The starting design was a nanobody modelled against a MADF domain from Neoptera, with all three of its CDR loops resting on a mostly helical surface.

Target sequence: MNWSDEQTISFIEMYRDRSLLWDPTNSLYKNKNRRHDGLMEIAISFGMEKFDVEKKTKNLQSQFAREKKKEKESGGDEPVGFSRLQL

Starting nanobody: QVQLQESGGGLVQAGGSLRLSCTASGRTFLIISMGWFRQAPGKDREFVAAILKFADITDNAGSVKGRFTISRDNAKNTVYLQMNSLKPEDTAVYYCAASRGPISRDEDDYDYWGQGTQVTVSS

Predicted structure:
Amino acid sequence: MNWSDEQTISFIEMYRDRSLLWDPTNSLYKNKNRRHDGLMEIAISFGMEKFDVEKKTKNLQSQFAREKKKEKESGGDEPVGFSRLQL
Amino acid sequence: QVQLQESGGGLVQAGGSLRLSCTASGRTFLIISMGWFRQAPGKDREFVAAILKFADITDNAGSVKGRFTISRDNAKNTVYLQMNSLKPEDTAVYYCAASRGPISRDEDDYDYWGQGTQVTVSS
Repeated sequence: MNWSDEQTISFIEMYRDRSLLWDPTNSLYKNKNRRHDGLMEIAISFGMEKFDVEKKTKNLQSQFAREKKKEKESGGDEPVGFSRLQL
Repeated sequence: QVQLQESGGGLVQAGGSLRLSCTASGRTFLIISMGWFRQAPGKDREFVAAILKFADITDNAGSVKGRFTISRDNAKNTVYLQMNSLKPEDTAVYYCAASRGPISRDEDDYDYWGQGTQVTVSS
């Protein structure tokens, strides 16, 4: 299923707002129950399963890394919002 | 960041119908769910209905189930509340709300609010 640009941006923003999922300095980063809850909120919000949220996030991180590499080679500014989608 | 504008309120006879609209503007990509609350004079504000922006999931309060239908048009950043079989106890100010998270019946989970639109149902 193809997502619109807005749907994709909304997913990224919802994930980004849950720093426990990607920021190792967050005190809850290793908390299994809180990670599960955060992922389930995203899954429910987009009509997905938790596994599919994790899969989508990795796909977006790969796509963003390729776009960041191209932008850096052309001298453009780096998009800040996508750089934190590491799992 | 996000502005919500309600419309469609008014005066209607018991048994009648009314459709409320709420259009979001601004940073609408922040919105994950939208819904309606209502507050009758002298009462606490109460949940009416909510809908996810990106999935076909809705939730309706028991008191309006079967009579009210929430729907959305994402191209217009708009949600609708179709209110049928209206009763005098449906008289209230109806507030549109939007959340950066999944559907909730708790008003404290909603980040953005409209100014409200009056619905009056006469006997």

Residues are numbered sequentially along each chain, not by an antibody scheme. In CDR1, Thr28 hydrogen-bonded to target Glu6, while Phe29 and Ile32 lay against the helices. In CDR2, Lys53 formed a salt bridge with target Glu6, flanked by packing from Leu52 and Phe54. In CDR3, Arg100 paired with target Asp17, and Pro102 met target Glu41. Every structure and outcome here was computed, and none was measured in a laboratory.

Each variant was built on the incumbent, the best design up to that point.

## Variant 1: F29Y and R100H

The binder's Phe29 lay against target Ile9 and Glu13, with a backbone hydrogen bond to Ser10, while its Arg100 paired with target Asp17. Think of F29Y with R100H as a predicted downgrade to binding. Tyr29 kept the old contacts and added a backbone hydrogen bond to target Glu6, but His100 only grazed target Met14. The lost salt bridge was a plausible cause, though neither mutation was tested alone.

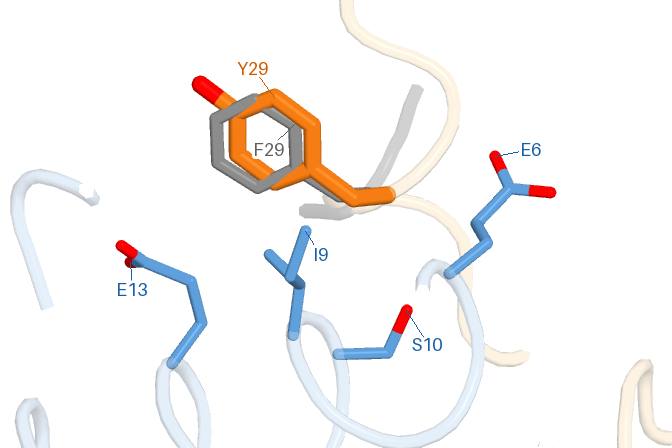
F29Y, with the old side chain gray, the new one orange, and target Glu6, Ile9, Ser10 and Glu13 blue. Only one of the repeated predictions is pictured each time, with dashes for its possible hydrogen bonds; the description keeps to bonds found in a majority of the models.

## Variant 2: M34V

Consider M34V, at a CDR1 position with no lasting target contact. Relative to the incumbent, predicted affinity was essentially unmoved, and the mutation was set aside. Val34 did not engage the target either, which probably explains the indifference.

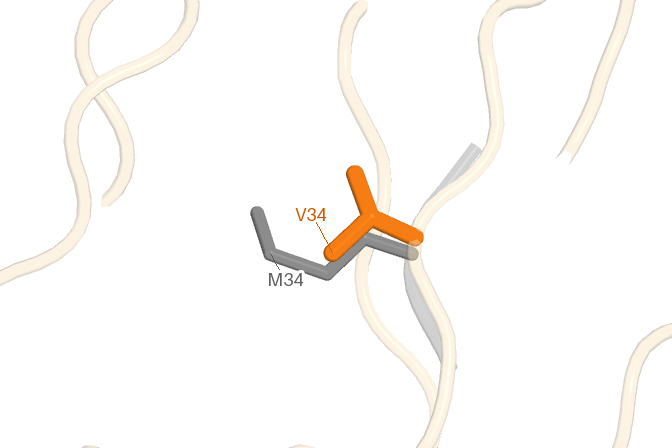
M34V, with no target residue near enough to draw.

## Variant 3: F29L and G101L

F29L removed the ring lying on target Ile9 and Glu13, and G101L replaced a glycine that brushed target Met14, Arg18 and Ser45. Carrying both, the binder was severely impaired in predicted binding. It could not be placed reliably on the target. Leucine may have crowded the interface or strained a CDR3 turn that suited glycine, but the two effects could not be separated.

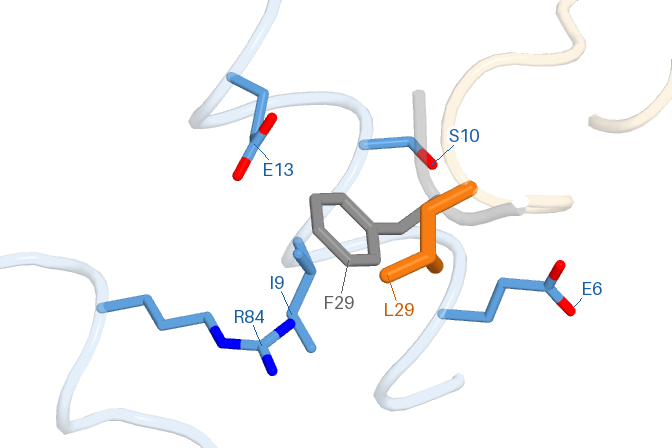
F29L beside target Glu6, Ile9, Ser10, Glu13 and Arg84.

## Variant 4: I57S

Ile57, in CDR2, made no persistent contact with the target. Introducing I57S increased the binder's predicted affinity, and this variant became the incumbent. Ser57 also stayed clear of the target, so the contacts did not explain the gain.

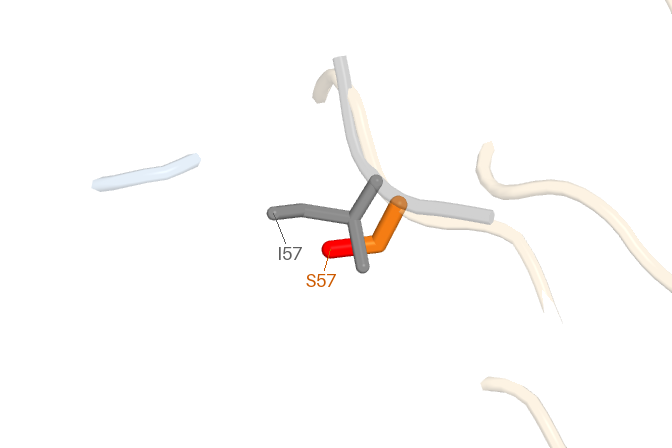
I57S, with no target residue close enough to show.

## Variant 5: F29N and R100L

F29N put a small amide where the ring had met target Ile9 and Glu13, and R100L removed the charge facing target Asp17. The pair was a large loss for predicted binding. No dependable pose emerged. Leucine cannot form a salt bridge, which may have mattered, although the asparagine could have contributed too.

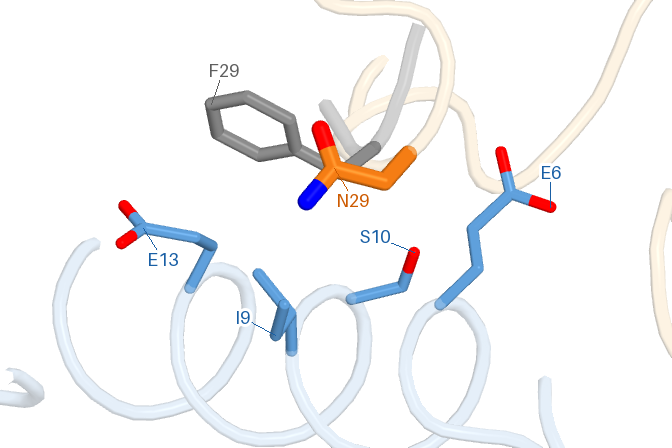
F29N overlaid on the earlier design's pose, with target Glu6, Ile9, Ser10 and Glu13.

## Variant 6: I32F and F54N

The binder's Ile32 nestled against target Met14, Ser45 and Phe46, and its Phe54 against target Gln7, Ser10 and Phe46. I32F with F54N amounted to a steep downgrade in modelled binding. The binding geometry became uncertain. Enlarging one side chain while making the other small and polar probably spoiled their shared fit around target Phe46.

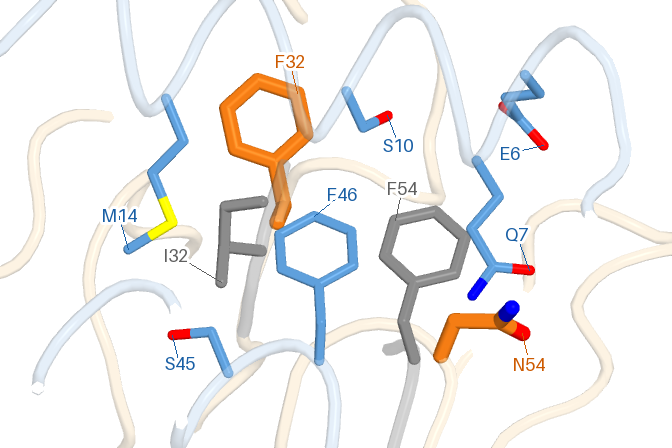
F54N and I32F overlaid on the earlier design's pose, with target Gln7, Ser10, Met14, Ser45 and Phe46.

## Variant 7: M34V and D111N

Consider M34V again, now with D111N in CDR3; neither original residue touched the target consistently. Predicted affinity was raised, and both mutations joined I57S in the incumbent. Neither new residue engaged the target, and binder Ile32 lost its contact with target Ser45, so the contacts offered no clear explanation. The earlier neutrality of M34V hinted at a role for D111N, which removed a negative charge from a binder facing an acidic site, but D111N was never tried alone.

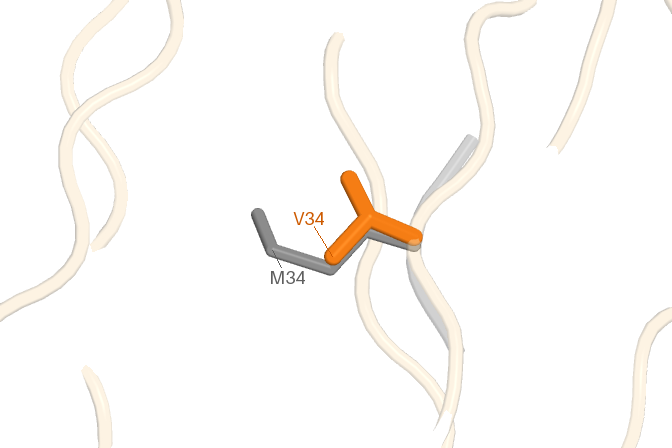
M34V, with no target residue within drawing range.

## Variant 8: R100K

R100K exchanged the arginine paired with target Asp17 for another basic residue. Carrying it, the binder was about unchanged in expected binding, and the incumbent stayed. Lys100 preserved the salt bridge, suggesting that positive charge mattered more here than arginine's particular shape.

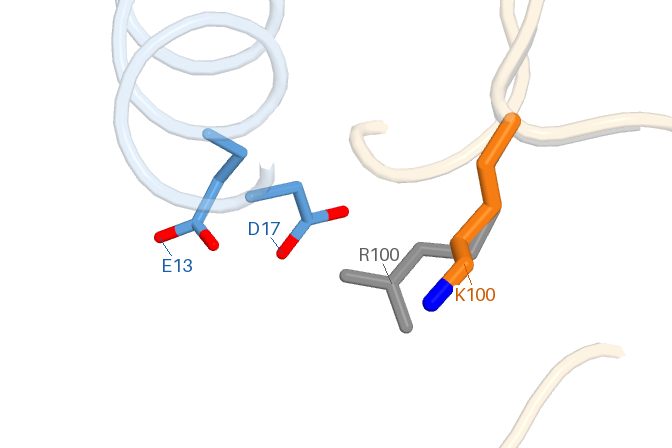
R100K beside target Glu13 and Asp17.

## Variant 9: I32Y

In the incumbent, Ile32 sat against target Met14 and Phe46. Introducing I32Y sharply decreased predicted affinity. The nanobody no longer had a convincing placement. This single mutation suggested that the hydrophobic niche had little room for an aromatic ring, consistent with the variant containing I32F.

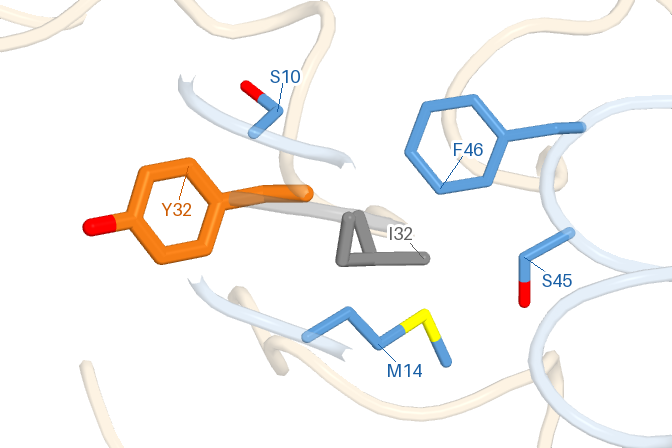
I32Y overlaid on the earlier design's pose, with target Ser10, Met14, Ser45 and Phe46.

## Variant 10: F29M and I32L

F29M replaced the ring on target Ile9 and Glu13, while I32L moved the branch point of the side chain on target Met14 and Phe46. Together they were a heavy loss for computed binding. Met29 held on to target Ile9 and Ser10 but lost Glu13. Leu32 touched target Met14, Ser45 and Phe46, and binder Arg100 gained a backbone hydrogen bond to target Arg18. These modest shifts hardly explained the drop; isoleucine's exact shape may have mattered, but I32L was not isolated.

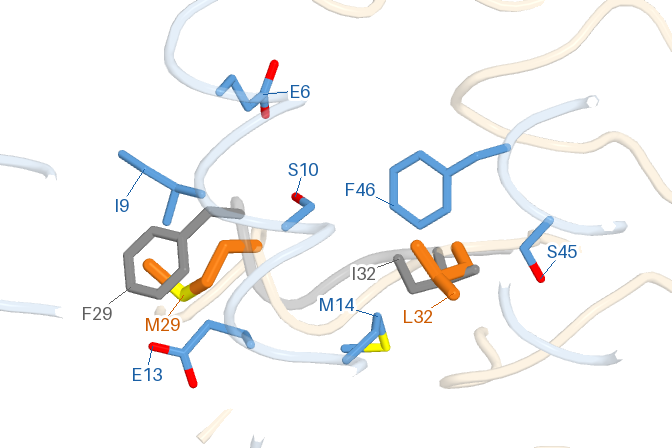
F29M and I32L among target Ile9, Ser10, Glu13, Met14, Ser45 and Phe46.

## Variant 11: F29T

F29T traded the ring on target Ile9 and Glu13 for a short, branched side chain bearing a hydroxyl. Think of it as roughly neutral for predicted binding; it was not carried forward. Thr29 retained the contacts with target Ile9 and Ser10 and hydrogen-bonded to Glu13. Binder Arg27 gained a salt bridge to that glutamate, while binder Thr28 lost its bond to target Glu6. Polar contacts apparently made up for the missing ring.

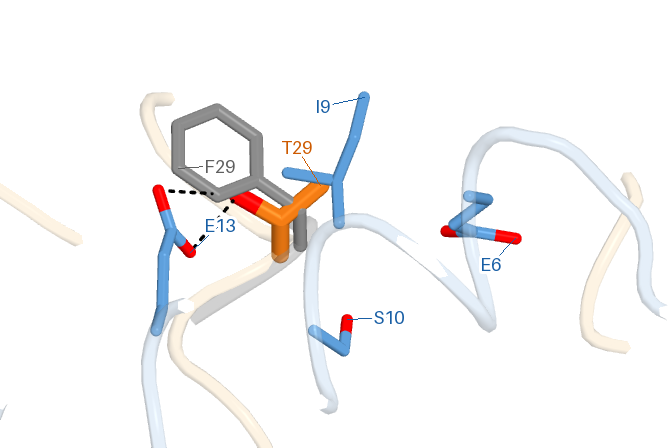
F29T beside target Glu6, Ile9, Ser10 and Glu13.

## Variant 12: A55S and I103P

Consider A55S with I103P. The incumbent's Ala55 leaned on target Phe46, whereas its Ile103 had no regular target partner. Predicted affinity was greatly lowered. Ser55 left target Phe46 and only skimmed Ile44, Ser45 and Gly47, while the binder's Pro103 remained unengaged. A hydroxyl may have suited the nonpolar contact poorly, proline may have distorted CDR3, or both.

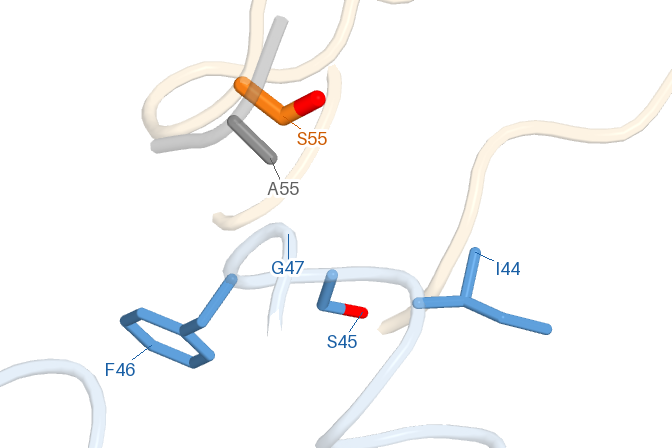
A55S beside target Ile44, Ser45, Phe46 and Gly47.

## Variant 13: F54Y

F54Y added a hydroxyl to the ring resting on target Gln7, Ser10 and Phe46. With it, the binder was practically unchanged in modelled binding, so the incumbent remained. Tyr54 kept that packing and hydrogen-bonded to target Ser10, and binder Phe29 gained a backbone hydrogen bond to target Glu6. The new bonds may have merely repaid the cost of taking polar groups out of water.

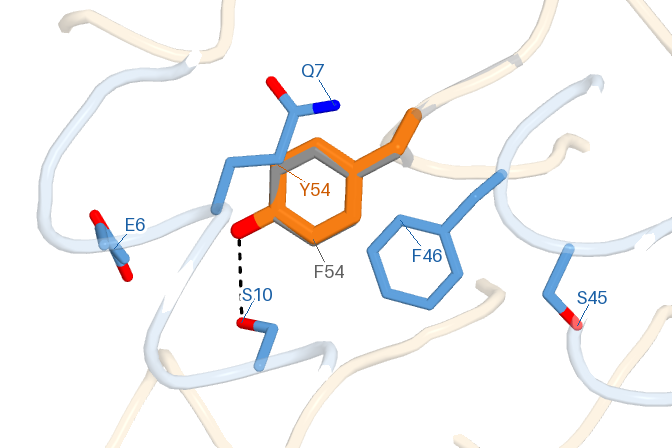
F54Y beside target Glu6, Gln7, Ser10, Ser45 and Phe46.

## Variant 14: F29S and F54T

F29S and F54T removed two rings, one from target Ile9 and Glu13, the other from target Gln7, Ser10 and Phe46. Introducing them decreased expected affinity drastically. No trustworthy arrangement of the complex resulted. Two small polar residues probably buried too little surface to replace both rings.

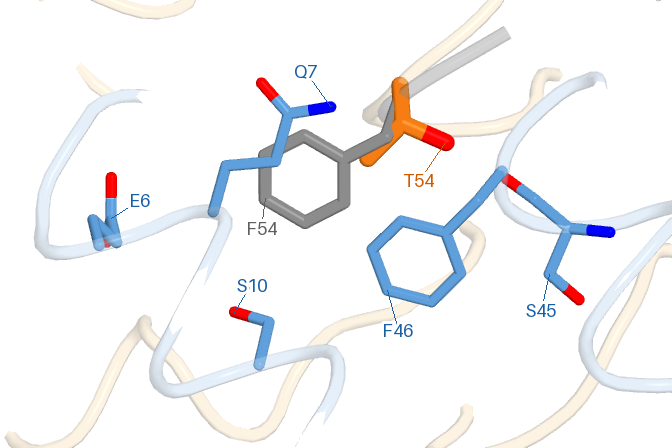
F54T overlaid on the earlier design's pose, with target Glu6, Gln7, Ser10, Ser45 and Phe46.

## Variant 15: F29R

F29R placed a positive charge where phenylalanine had touched target Ile9 and Glu13. It was a loss for predicted binding. Arg29 kept the old contacts and formed a salt bridge with target Glu13. Target Glu6 picked up packing from binder Phe54 but lost its hydrogen bond to binder Thr28. The salt bridge perhaps could not offset that loss and the cost of ordering a long, flexible side chain.

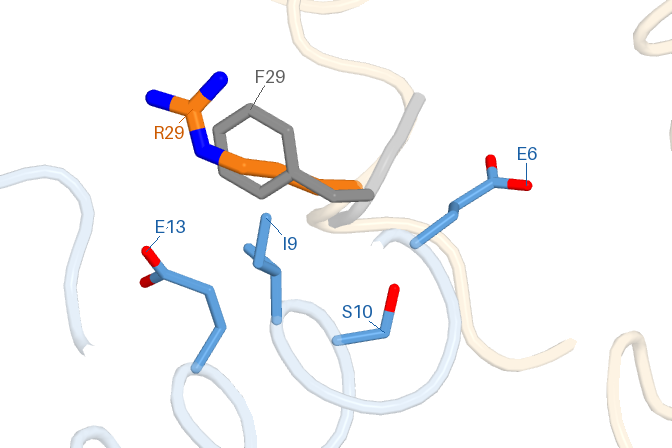
F29R beside target Glu6, Ile9, Ser10 and Glu13.

## Variant 16: F29N and P102E

F29N replaced the ring on target Ile9 and Glu13, and P102E the proline against target Glu41. Think of the pair as a major downgrade to computed binding. Asn29 kept target Ile9 and Ser10 but lost Glu13, and Glu102 still met target Glu41. Elsewhere in the binder, Arg27 formed a salt bridge with target Glu13, Phe54 reached target Glu6, and Leu52 left target Ile44. Repulsion between glutamates or a looser CDR3 was plausible, though F29N may have shared responsibility.

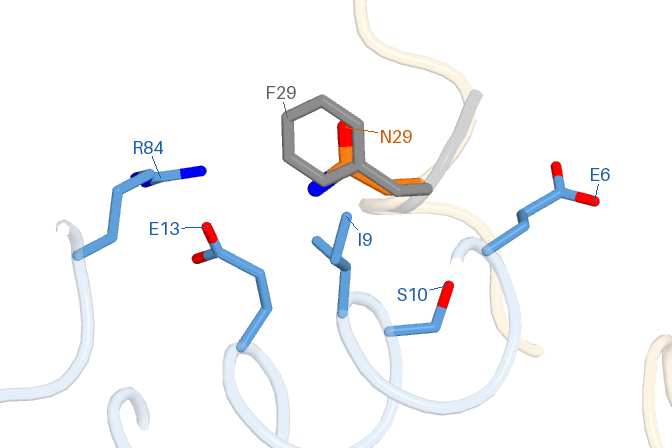
F29N beside target Glu6, Ile9, Ser10, Glu13 and Arg84.

## The resulting design

The best design was variant 7, carrying M34V, I57S and D111N. Its predicted binding was far better than the starting design's, and its interface was modelled with confidence, yet none of its mutations made steady contact with the target.

Final nanobody: QVQLQESGGGLVQAGGSLRLSCTASGRTFLIISVGWFRQAPGKDREFVAAILKFADSTDNAGSVKGRFTISRDNAKNTVYLQMNSLKPEDTAVYYCAASRGPISRDEDDYNYWGQGTQVTVSS

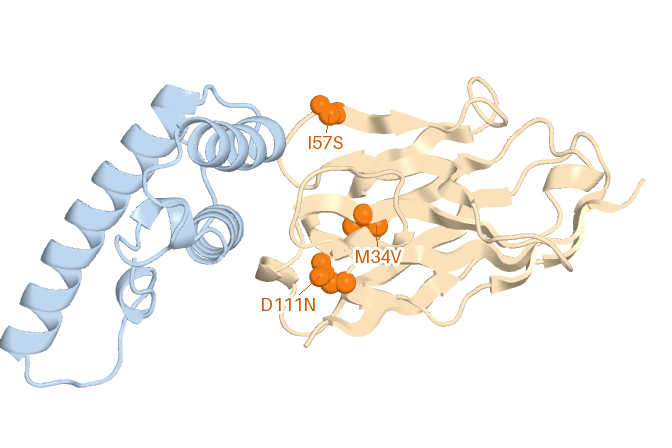
The whole final complex, with the target pale blue, the binder pale orange, and side chains that differ from the start as orange spheres.

## What this target wants

The predictions favored a close hydrophobic fit around target Met14 and Phe46, supplied by the binder's Ile32, an aromatic ring at position 54 (phenylalanine or tyrosine) and probably Ala55. Around that core, they favored positive charge facing the target's acids: arginine or lysine at binder position 100 for target Asp17, and Lys53, never varied, for target Glu6. Binder position 29 accepted phenylalanine or threonine against target Ile9 and Glu13.

In the binder, the predictions disfavored tyrosine at 32 and arginine at 29. Less certainly, because the evidence came from paired mutations, they argued against other replacements at 32, small polar residues at 54, loss of charge at 100, and changes to Ala55, Gly101, Pro102 or Ile103. Extra hydrogen bonds and salt bridges did not guarantee a predicted gain. The computed improvements came from keeping the contact residues and changing positions outside the interface.